Researcher: The target is a cysteine-rich domain-containing protein from the archaeal TACK group, and the binder is an 87-residue minibinder. Here are the two starting sequences.

Target: MEDVISIIKENERRYQNPLGLEKKNIIKWAVGMDLARSETVFYTGGLYQMVPYIEKFASMMEKLSGISSAATGAAKLLSKVKGLASLVPVGSTERYDRIIRNIFIALKKKIDFLGYLWEDDIYSGALYYDLGLDKTFESHIKAVSDIFRRYNVKKVITIDPHTNFVLRELMPKYADFNVEVMHYAEVLNDLSVKADSYVLHEPCYIARWYNLSDRLSSMLNDVKKPKMSGIYTSCCGGPIESLFPRISRRIAENRIRELKRISENVLVACPICLANLSRAGGANVVDVGEVIQ

Starting binder: MEKLIKLMKLLKEYLKETGDEKLFSEDYEITEEEKEEIKKEFKKDLKKLYEKFSDEIVEALIFYYMASGLTVKEVLEVLKEVFEELK

How does the starting design sit?

Modeller: Bear in mind that the structures and the effects on binding are all calculated; none has been measured in an experiment. In the model, two of the binder's helices and two of its loops meet the target. Helix 1 lays Lys3 and Lys6 on the target's Trp209, and Tyr14 on Met228 and Tyr232. The loop after it brings Leu23 and Phe24 to Met228, and Glu26 to Lys227. A second loop places Phe53 and Ser54 near Leu131 and Asp130, and leads into helix 3, where Glu56, Ile57, Glu59, Phe63 and Tyr64 face the target. Binder numbers stop at 87, and every target residue discussed here is numbered above 100.

Researcher: The first design joins two edits, S54D/F63M. Ser54 is in the loop before helix 3, and Phe63 is on that helix. What happens?

Modeller: Predicted affinity is much lower, so the start remains the running best. Ser54 had hydrogen-bonded to the target's Asp130 and packed against Tyr129, while Phe63 had packed on Arg208, Ser234 and Cys235. Neither new side chain is placed with any confidence. An acid at 54 probably suffers from the negative charge of Asp130, but the two edits can't be separated here.

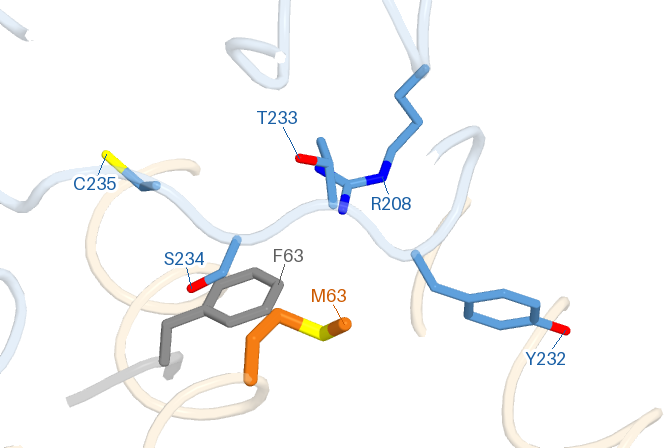
Close-up of F63M, with the old side chain in gray, the new one in orange and target residues, including Arg208, Ser234 and Cys235, in blue. Only one of the repeated predictions is pictured each time, with dashes for its possible hydrogen bonds; the discussion ignores those that don't recur across predictions.

Researcher: Next is K3M/F53R, on the starting design. Lys3 is near the start of helix 1, and Phe53 is next to Ser54. Does this pair change anything?

Modeller: It is predicted to leave binding about where it was, and it isn't carried forward. Met3 packs on the target's Tyr205 and Trp209, where Lys3 had covered Phe165 and Trp209. Arg53 gives up Phe53's packing on Leu131 and Leu243 for a salt bridge with Asp134. Ser54 also loses its side-chain hydrogen bond to Asp130. Gains and losses may roughly cancel.

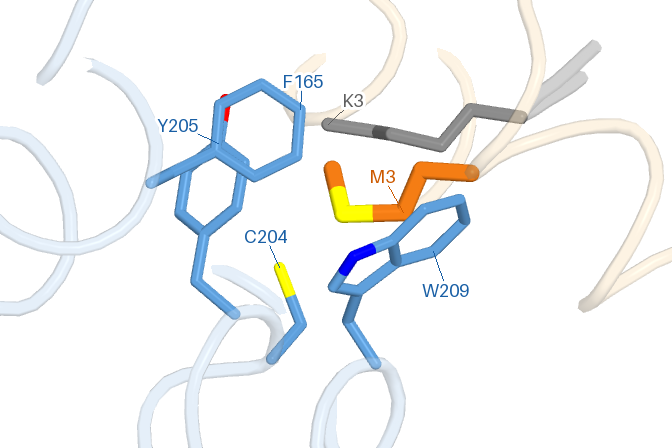
Close-up of K3M, with the target's Phe165, Cys204, Tyr205 and Trp209.

Researcher: What about E13W, a single edit on helix 1? Glu13 only grazes the target's Tyr232, and tryptophan could cover more of it.

Modeller: The edit is predicted to impair binding, and the running best stays as it is. Trp13 does pack on Tyr232, as hoped. Meanwhile Lys3, on the same helix, loses its packing on the target's Phe165 and Trp209. The new aromatic contact perhaps comes at the cost of how the rest of the helix sits.

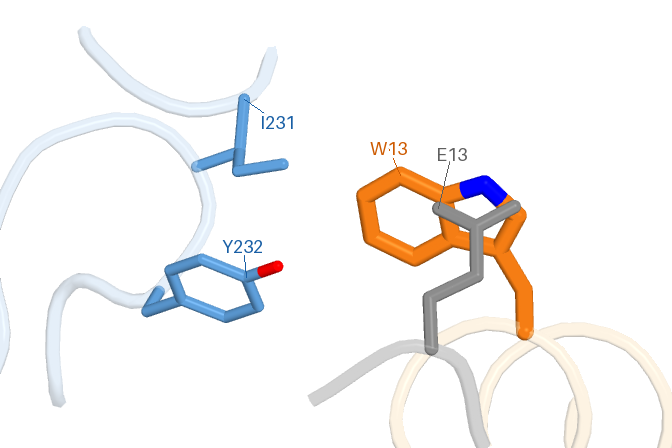
Close-up of E13W, with the target's Ile231 and Tyr232.

Researcher: Now D55E/E56F, two neighbors at the start of helix 3. Asp55 has no steady contact, while Glu56 hydrogen-bonds to the target's Tyr205 and packs on it and on Pro239. What does the pair do?

Modeller: Computed binding goes up, and this design becomes the running best. Phe56 keeps the packing on Tyr205 and Pro239 and adds the target's Phe165 and Trp209. Glu55 now hydrogen-bonds to Tyr129 and packs on it. Nearby, Glu59 gains contacts with Cys204 and Trp209. A likely reason is that an aromatic ring suits this largely aromatic patch better than a charged group, though the share owed to each edit is unknown.

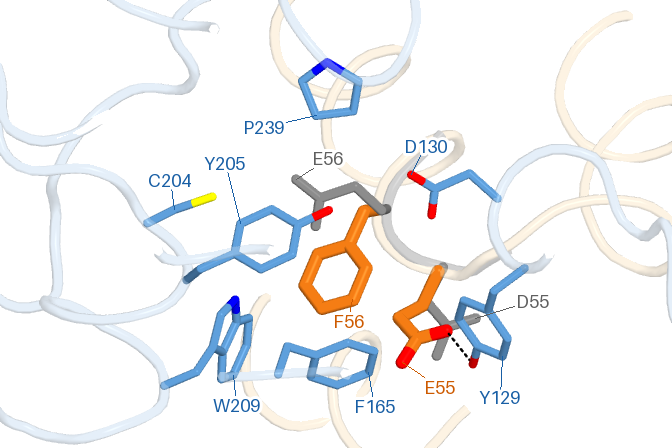
Close-up of D55E and E56F, with the target's Tyr129, Phe165, Tyr205, Trp209 and Pro239 among the residues drawn.

Researcher: Building on that, A60Y puts a large side chain in the middle of helix 3, where Ala60 packs only on the target's Ile240. Is there room?

Modeller: Perhaps not without a price: the edit is computed to be unfavorable and is dropped. Tyr60 itself gains plenty, packing on the target's Cys235, Gly238, Pro239, Ile240 and Ile251, and its side chain hydrogen-bonds to the backbone of Gly238. But Glu55 loses its hydrogen bond to Tyr129, and Ile57 loses its packing on Pro239 and Ile240. The bulk seems to disturb its neighbors on the helix.

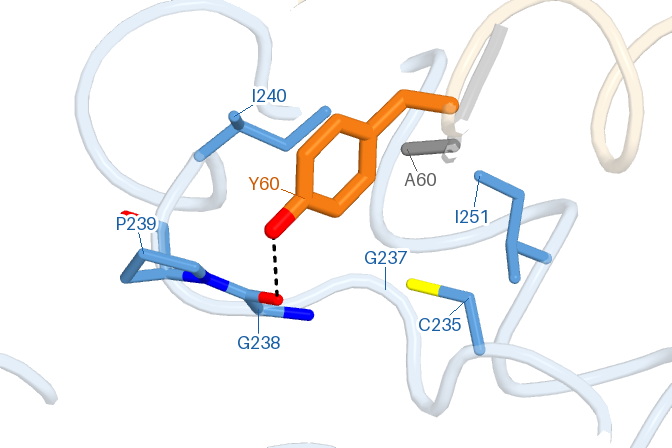
Close-up of A60Y, with target residues including Cys235, Gly238, Pro239, Ile240 and Ile251.

Researcher: S68N is a gentler edit, further along helix 3. Ser68 hardly meets the target's Arg250. Does asparagine reach it?

Modeller: Not really, and predicted affinity is essentially unchanged, so the running best stands. Asn68 grazes Arg250 much as Ser68 did. One small polar group replaces another at the rim, which fits the flat result.

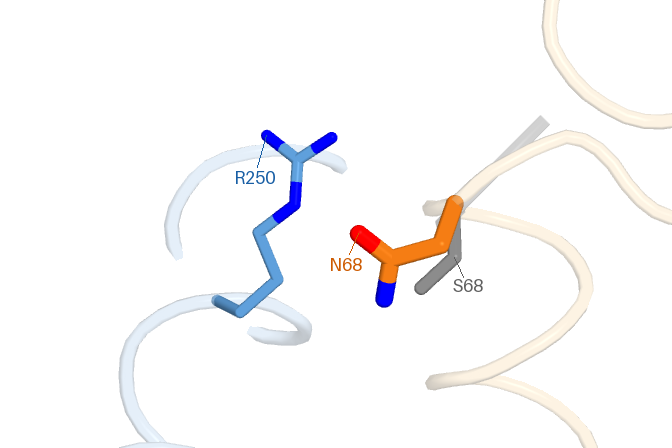
Close-up of S68N, with the target's Arg250.

Researcher: L15I is on helix 1, at a position with no steady target contact. Can swapping one greasy side chain for another of the same size matter?

Modeller: In the predictions it does: the edit is predicted to improve binding, and it is carried forward. Ile15 touches the target no more than Leu15 did. The only recorded difference is that Phe63, over on helix 3, packs on the target's Arg208 again. The contacts don't really explain the gain.

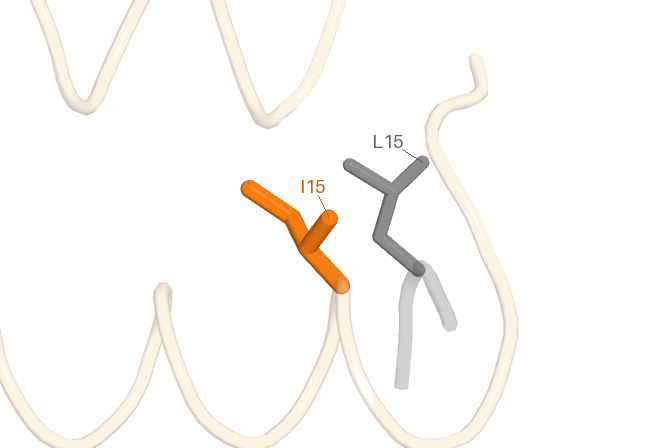
Close-up of L15I, where no target residue is close enough to be drawn.

Researcher: With Ile15 in place, the next design is L23Q/F63L. Leu23, in the loop after helix 1, packs on the target's Met228; Phe63 packs on Arg208, Ser234 and Cys235. How does it fare?

Modeller: Computed binding goes down, and the running best is kept. Gln23 has no steady contact with the target. Leu63 holds on to Cys235 and picks up Ile251, but gives up Arg208 and Ser234. Glu26 also loses a salt bridge with Arg261. Leucine lacks phenylalanine's flat ring, which may matter at 63, though the loop edit could be to blame as well.

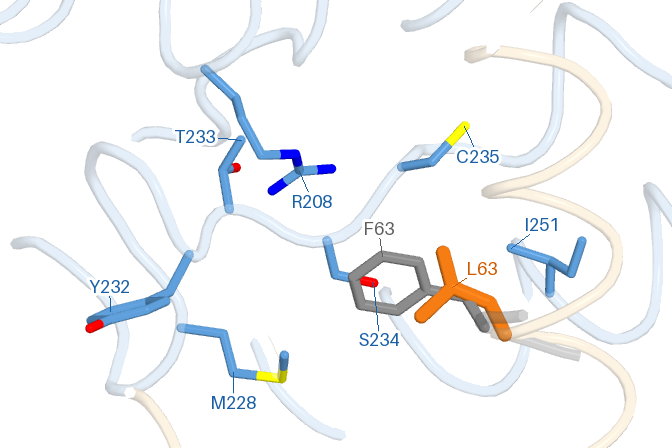
Close-up of F63L, with target residues including Arg208, Met228, Ser234, Cys235 and Ile251.

Researcher: I57A/E59Q trims two contact residues on helix 3. Ile57 packs on the target's Asp130, Pro239 and Ile240, and Glu59 pairs with Arg208 while also touching Cys204 and Trp209. What is lost?

Modeller: Quite a lot, and the pair is predicted to impair binding, so it goes no further. Ala57 keeps only Ile240. Gln59 still hydrogen-bonds to Arg208, but without a charge it can't form the salt bridge. The whole binder also shifts: Lys3 now pairs with the target's Glu169, while Glu17 loses its hydrogen bond to Tyr232. Less greasy surface and a missing charge are both plausible causes.

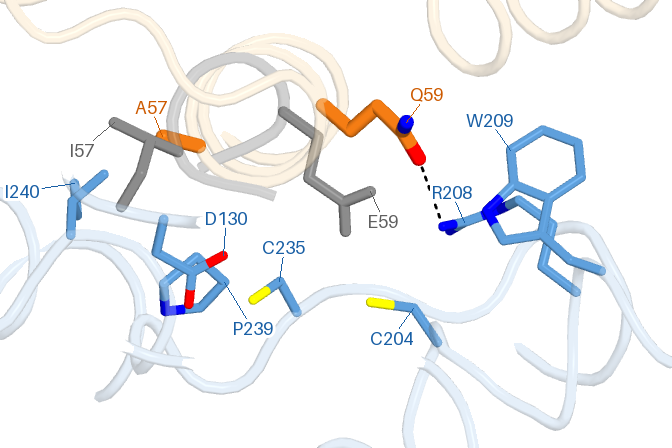
Close-up of I57A and E59Q, with target residues including Asp130, Cys204, Arg208, Trp209, Pro239 and Ile240.

Researcher: Position 23 comes up again in L23G/S68N, which removes the leucine side chain altogether and brings back the asparagine at 68. What does the model say?

Modeller: Predicted affinity is much higher, and this is the new running best. Gly23 merely brushes the target's Lys227 and Met228, so direct packing is lost. Around it the loop's contacts change: Asp20 forms a salt bridge with Lys227 and Asp27 packs on Arg257, while Glu21 and Glu26 lose their salt bridges. Since S68N did little on its own earlier, L23G is the likelier source, possibly by letting the loop settle differently, but it wasn't tested alone.

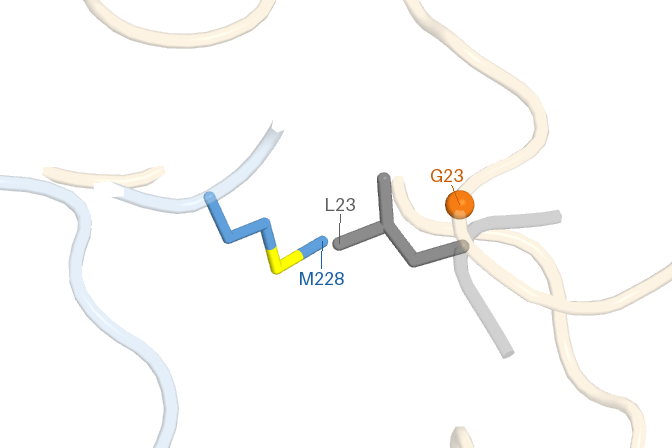
Close-up of L23G, with the target's Met228.

Researcher: On that background, S54Y returns to the loop before helix 3. Ser54 packs on the target's Tyr129 and Asp130 and hydrogen-bonds to Asp130. Could a tyrosine do more?

Modeller: It does far less: the edit is computed to be strongly unfavorable, and the running best remains. Tyr54 has no steady contact with the target, so the hydrogen bonds to Asp130 are gone. Phe56 turns from Phe165 and Tyr205 toward Asp130 and Ile240. The likeliest reading is that tyrosine is too big for a spot that serine fills neatly.

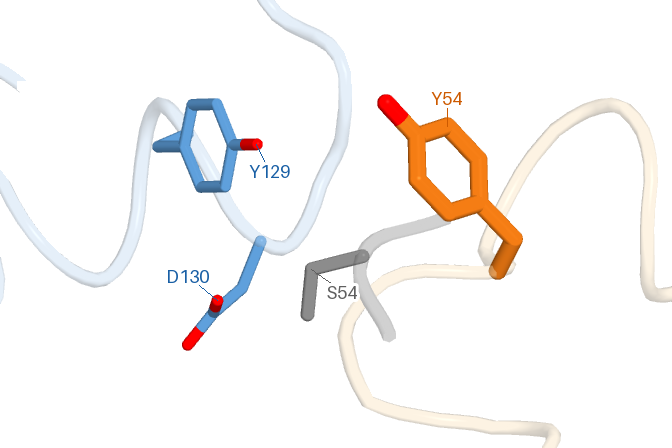
Close-up of S54Y, with the target's Tyr129 and Asp130.

Researcher: D20Q tests the salt bridge between Asp20, in the loop after helix 1, and the target's Lys227. How much does that charge count for?

Modeller: A good deal, it appears. Computed binding goes down sharply, and the edit is rejected. Gln20 is close in size but uncharged, and it only skims Lys227. Tyr28, further along the loop, also loses its hydrogen bonds to the target's Asn254 and Arg257. Losing the attraction between opposite charges is the simplest explanation.

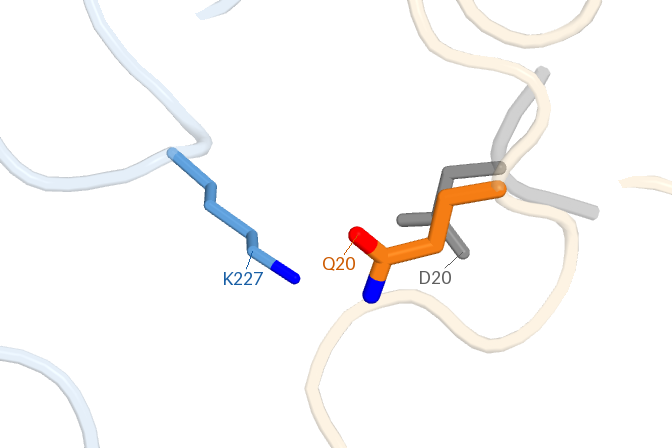
Close-up of D20Q, with the target's Lys227.

Researcher: E59D/Y64L changes two helix 3 residues. Glu59 pairs with the target's Arg208 and packs on Cys204; Tyr64 packs on Ile247, Arg250 and Ile251. Are the smaller side chains tolerated?

Modeller: No, the pair is predicted to impair binding severely, and the running best holds. Asp59 keeps the salt bridge with Arg208 and hydrogen-bonds to Trp209, but no longer packs on Cys204. Leu64 keeps the two isoleucines and loses Arg250. Lost reach and a lost aromatic ring may both contribute, and the design can't divide the blame.

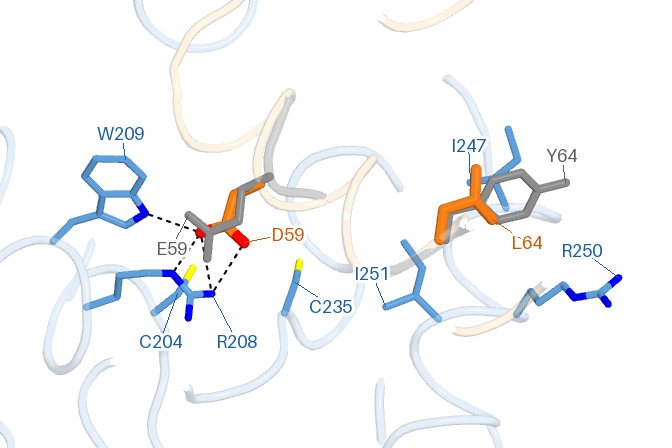
Close-up of E59D and Y64L, with target residues including Cys204, Arg208, Ile247, Arg250 and Ile251.

Researcher: Y28Q/F56D touches the loop after helix 1 and the start of helix 3. Tyr28 hydrogen-bonds to the target's Asn254 and Arg257, and Phe56 packs on Phe165, Cys204, Tyr205 and Pro239. What follows?

Modeller: Predicted affinity is much lower, and neither edit is kept. Gln28 barely meets Arg250 and makes neither of the old hydrogen bonds. Asp56 hydrogen-bonds to Tyr205 and still packs on it and on Pro239, but loses Phe165 and Cys204 and puts its negative charge near the target's Asp130. That repulsion, plus the lost ring, probably hurts, although Y28Q may share the blame.

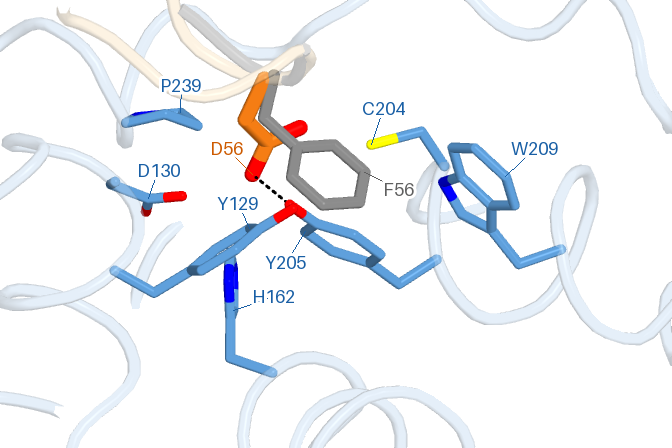
Close-up of F56D, with target residues including Tyr129, Asp130, Tyr205, Trp209 and Pro239.

Researcher: And L10I/F63Y? Leu10, on helix 1, packs on the target's Arg208 and Tyr232, and Phe63 on Ser234 and Cys235.

Modeller: The pair is computed to be neutral, so the running best is unchanged. Ile10 makes the same contacts as Leu10. Tyr63 keeps Ser234 and Cys235, and its side chain adds a hydrogen bond to the backbone of Thr233. Both edits are conservative in size and character, which fits the small effect.

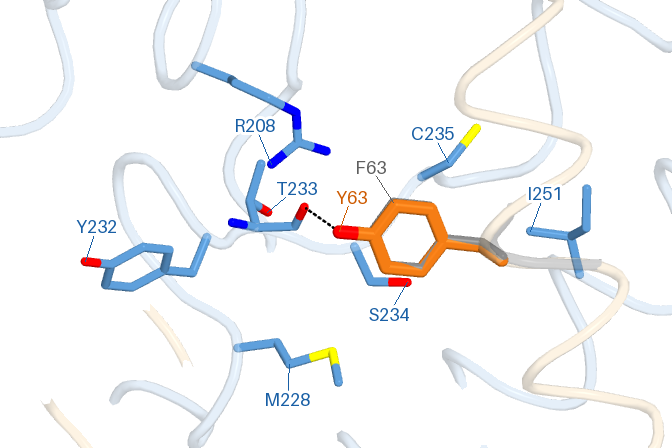
Close-up of F63Y, with target residues including Thr233, Ser234, Cys235 and Ile251.

Researcher: Which design stands at the end, then?

Modeller: The one that gained L23G/S68N, which also carries D55E, E56F and L15I. Its predicted affinity is much higher than the start's, and its modelled interface is confident.

Final binder: MEKLIKLMKLLKEYIKETGDEKGFSEDYEITEEEKEEIKKEFKKDLKKLYEKFSEFIVEALIFYYMANGLTVKEVLEVLKEVFEELK

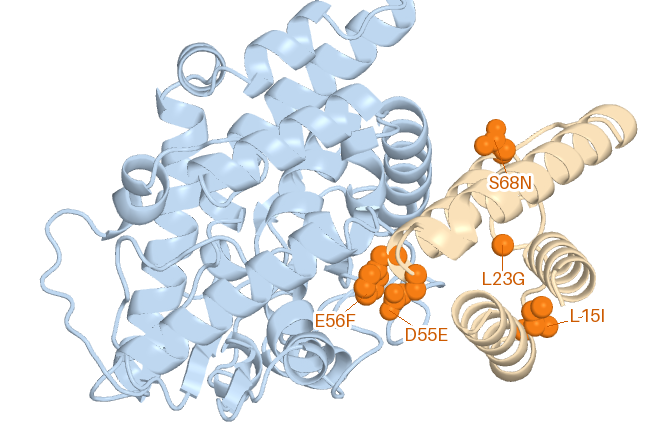
The whole final complex, with the target in pale blue, the binder in pale orange and the side chains that differ from the start as orange spheres.

Researcher: So what does this target want from a binder?

Modeller: The predictions favor helix 3 as the core of the interface. Position 56 looks best with an aromatic side chain against Phe165, Tyr205 and Pro239, and acids there fare worse, though 56 never changed alone. Position 63 also seems to want a ring: phenylalanine and tyrosine come out level, while the designs with methionine or leucine fall behind, always with a second edit present. Keeping Ile57, Glu59 and Tyr64 is the safer choice, since both designs that altered them lose predicted affinity. Ala60 should stay small.

In the loops, Ser54 is best left alone beside Asp130; an added acid or a bulky ring goes with a large predicted loss. An acid at 20 suits Lys227, and losing its charge is costly even as a single edit. Glycine at 23 looks promising, with the doubt that it arrived together with S68N. Tyr28 is worth keeping for Asn254 and Arg257, on thinner evidence.

On helix 1, leucine and isoleucine look interchangeable at 10, and tryptophan at 13 is best avoided. Isoleucine at 15 is favored for reasons the contacts don't show. Above all, a new contact is no guarantee: Trp13 and Tyr60 both gain packing, yet both are predicted to weaken binding as their neighbors lose hold.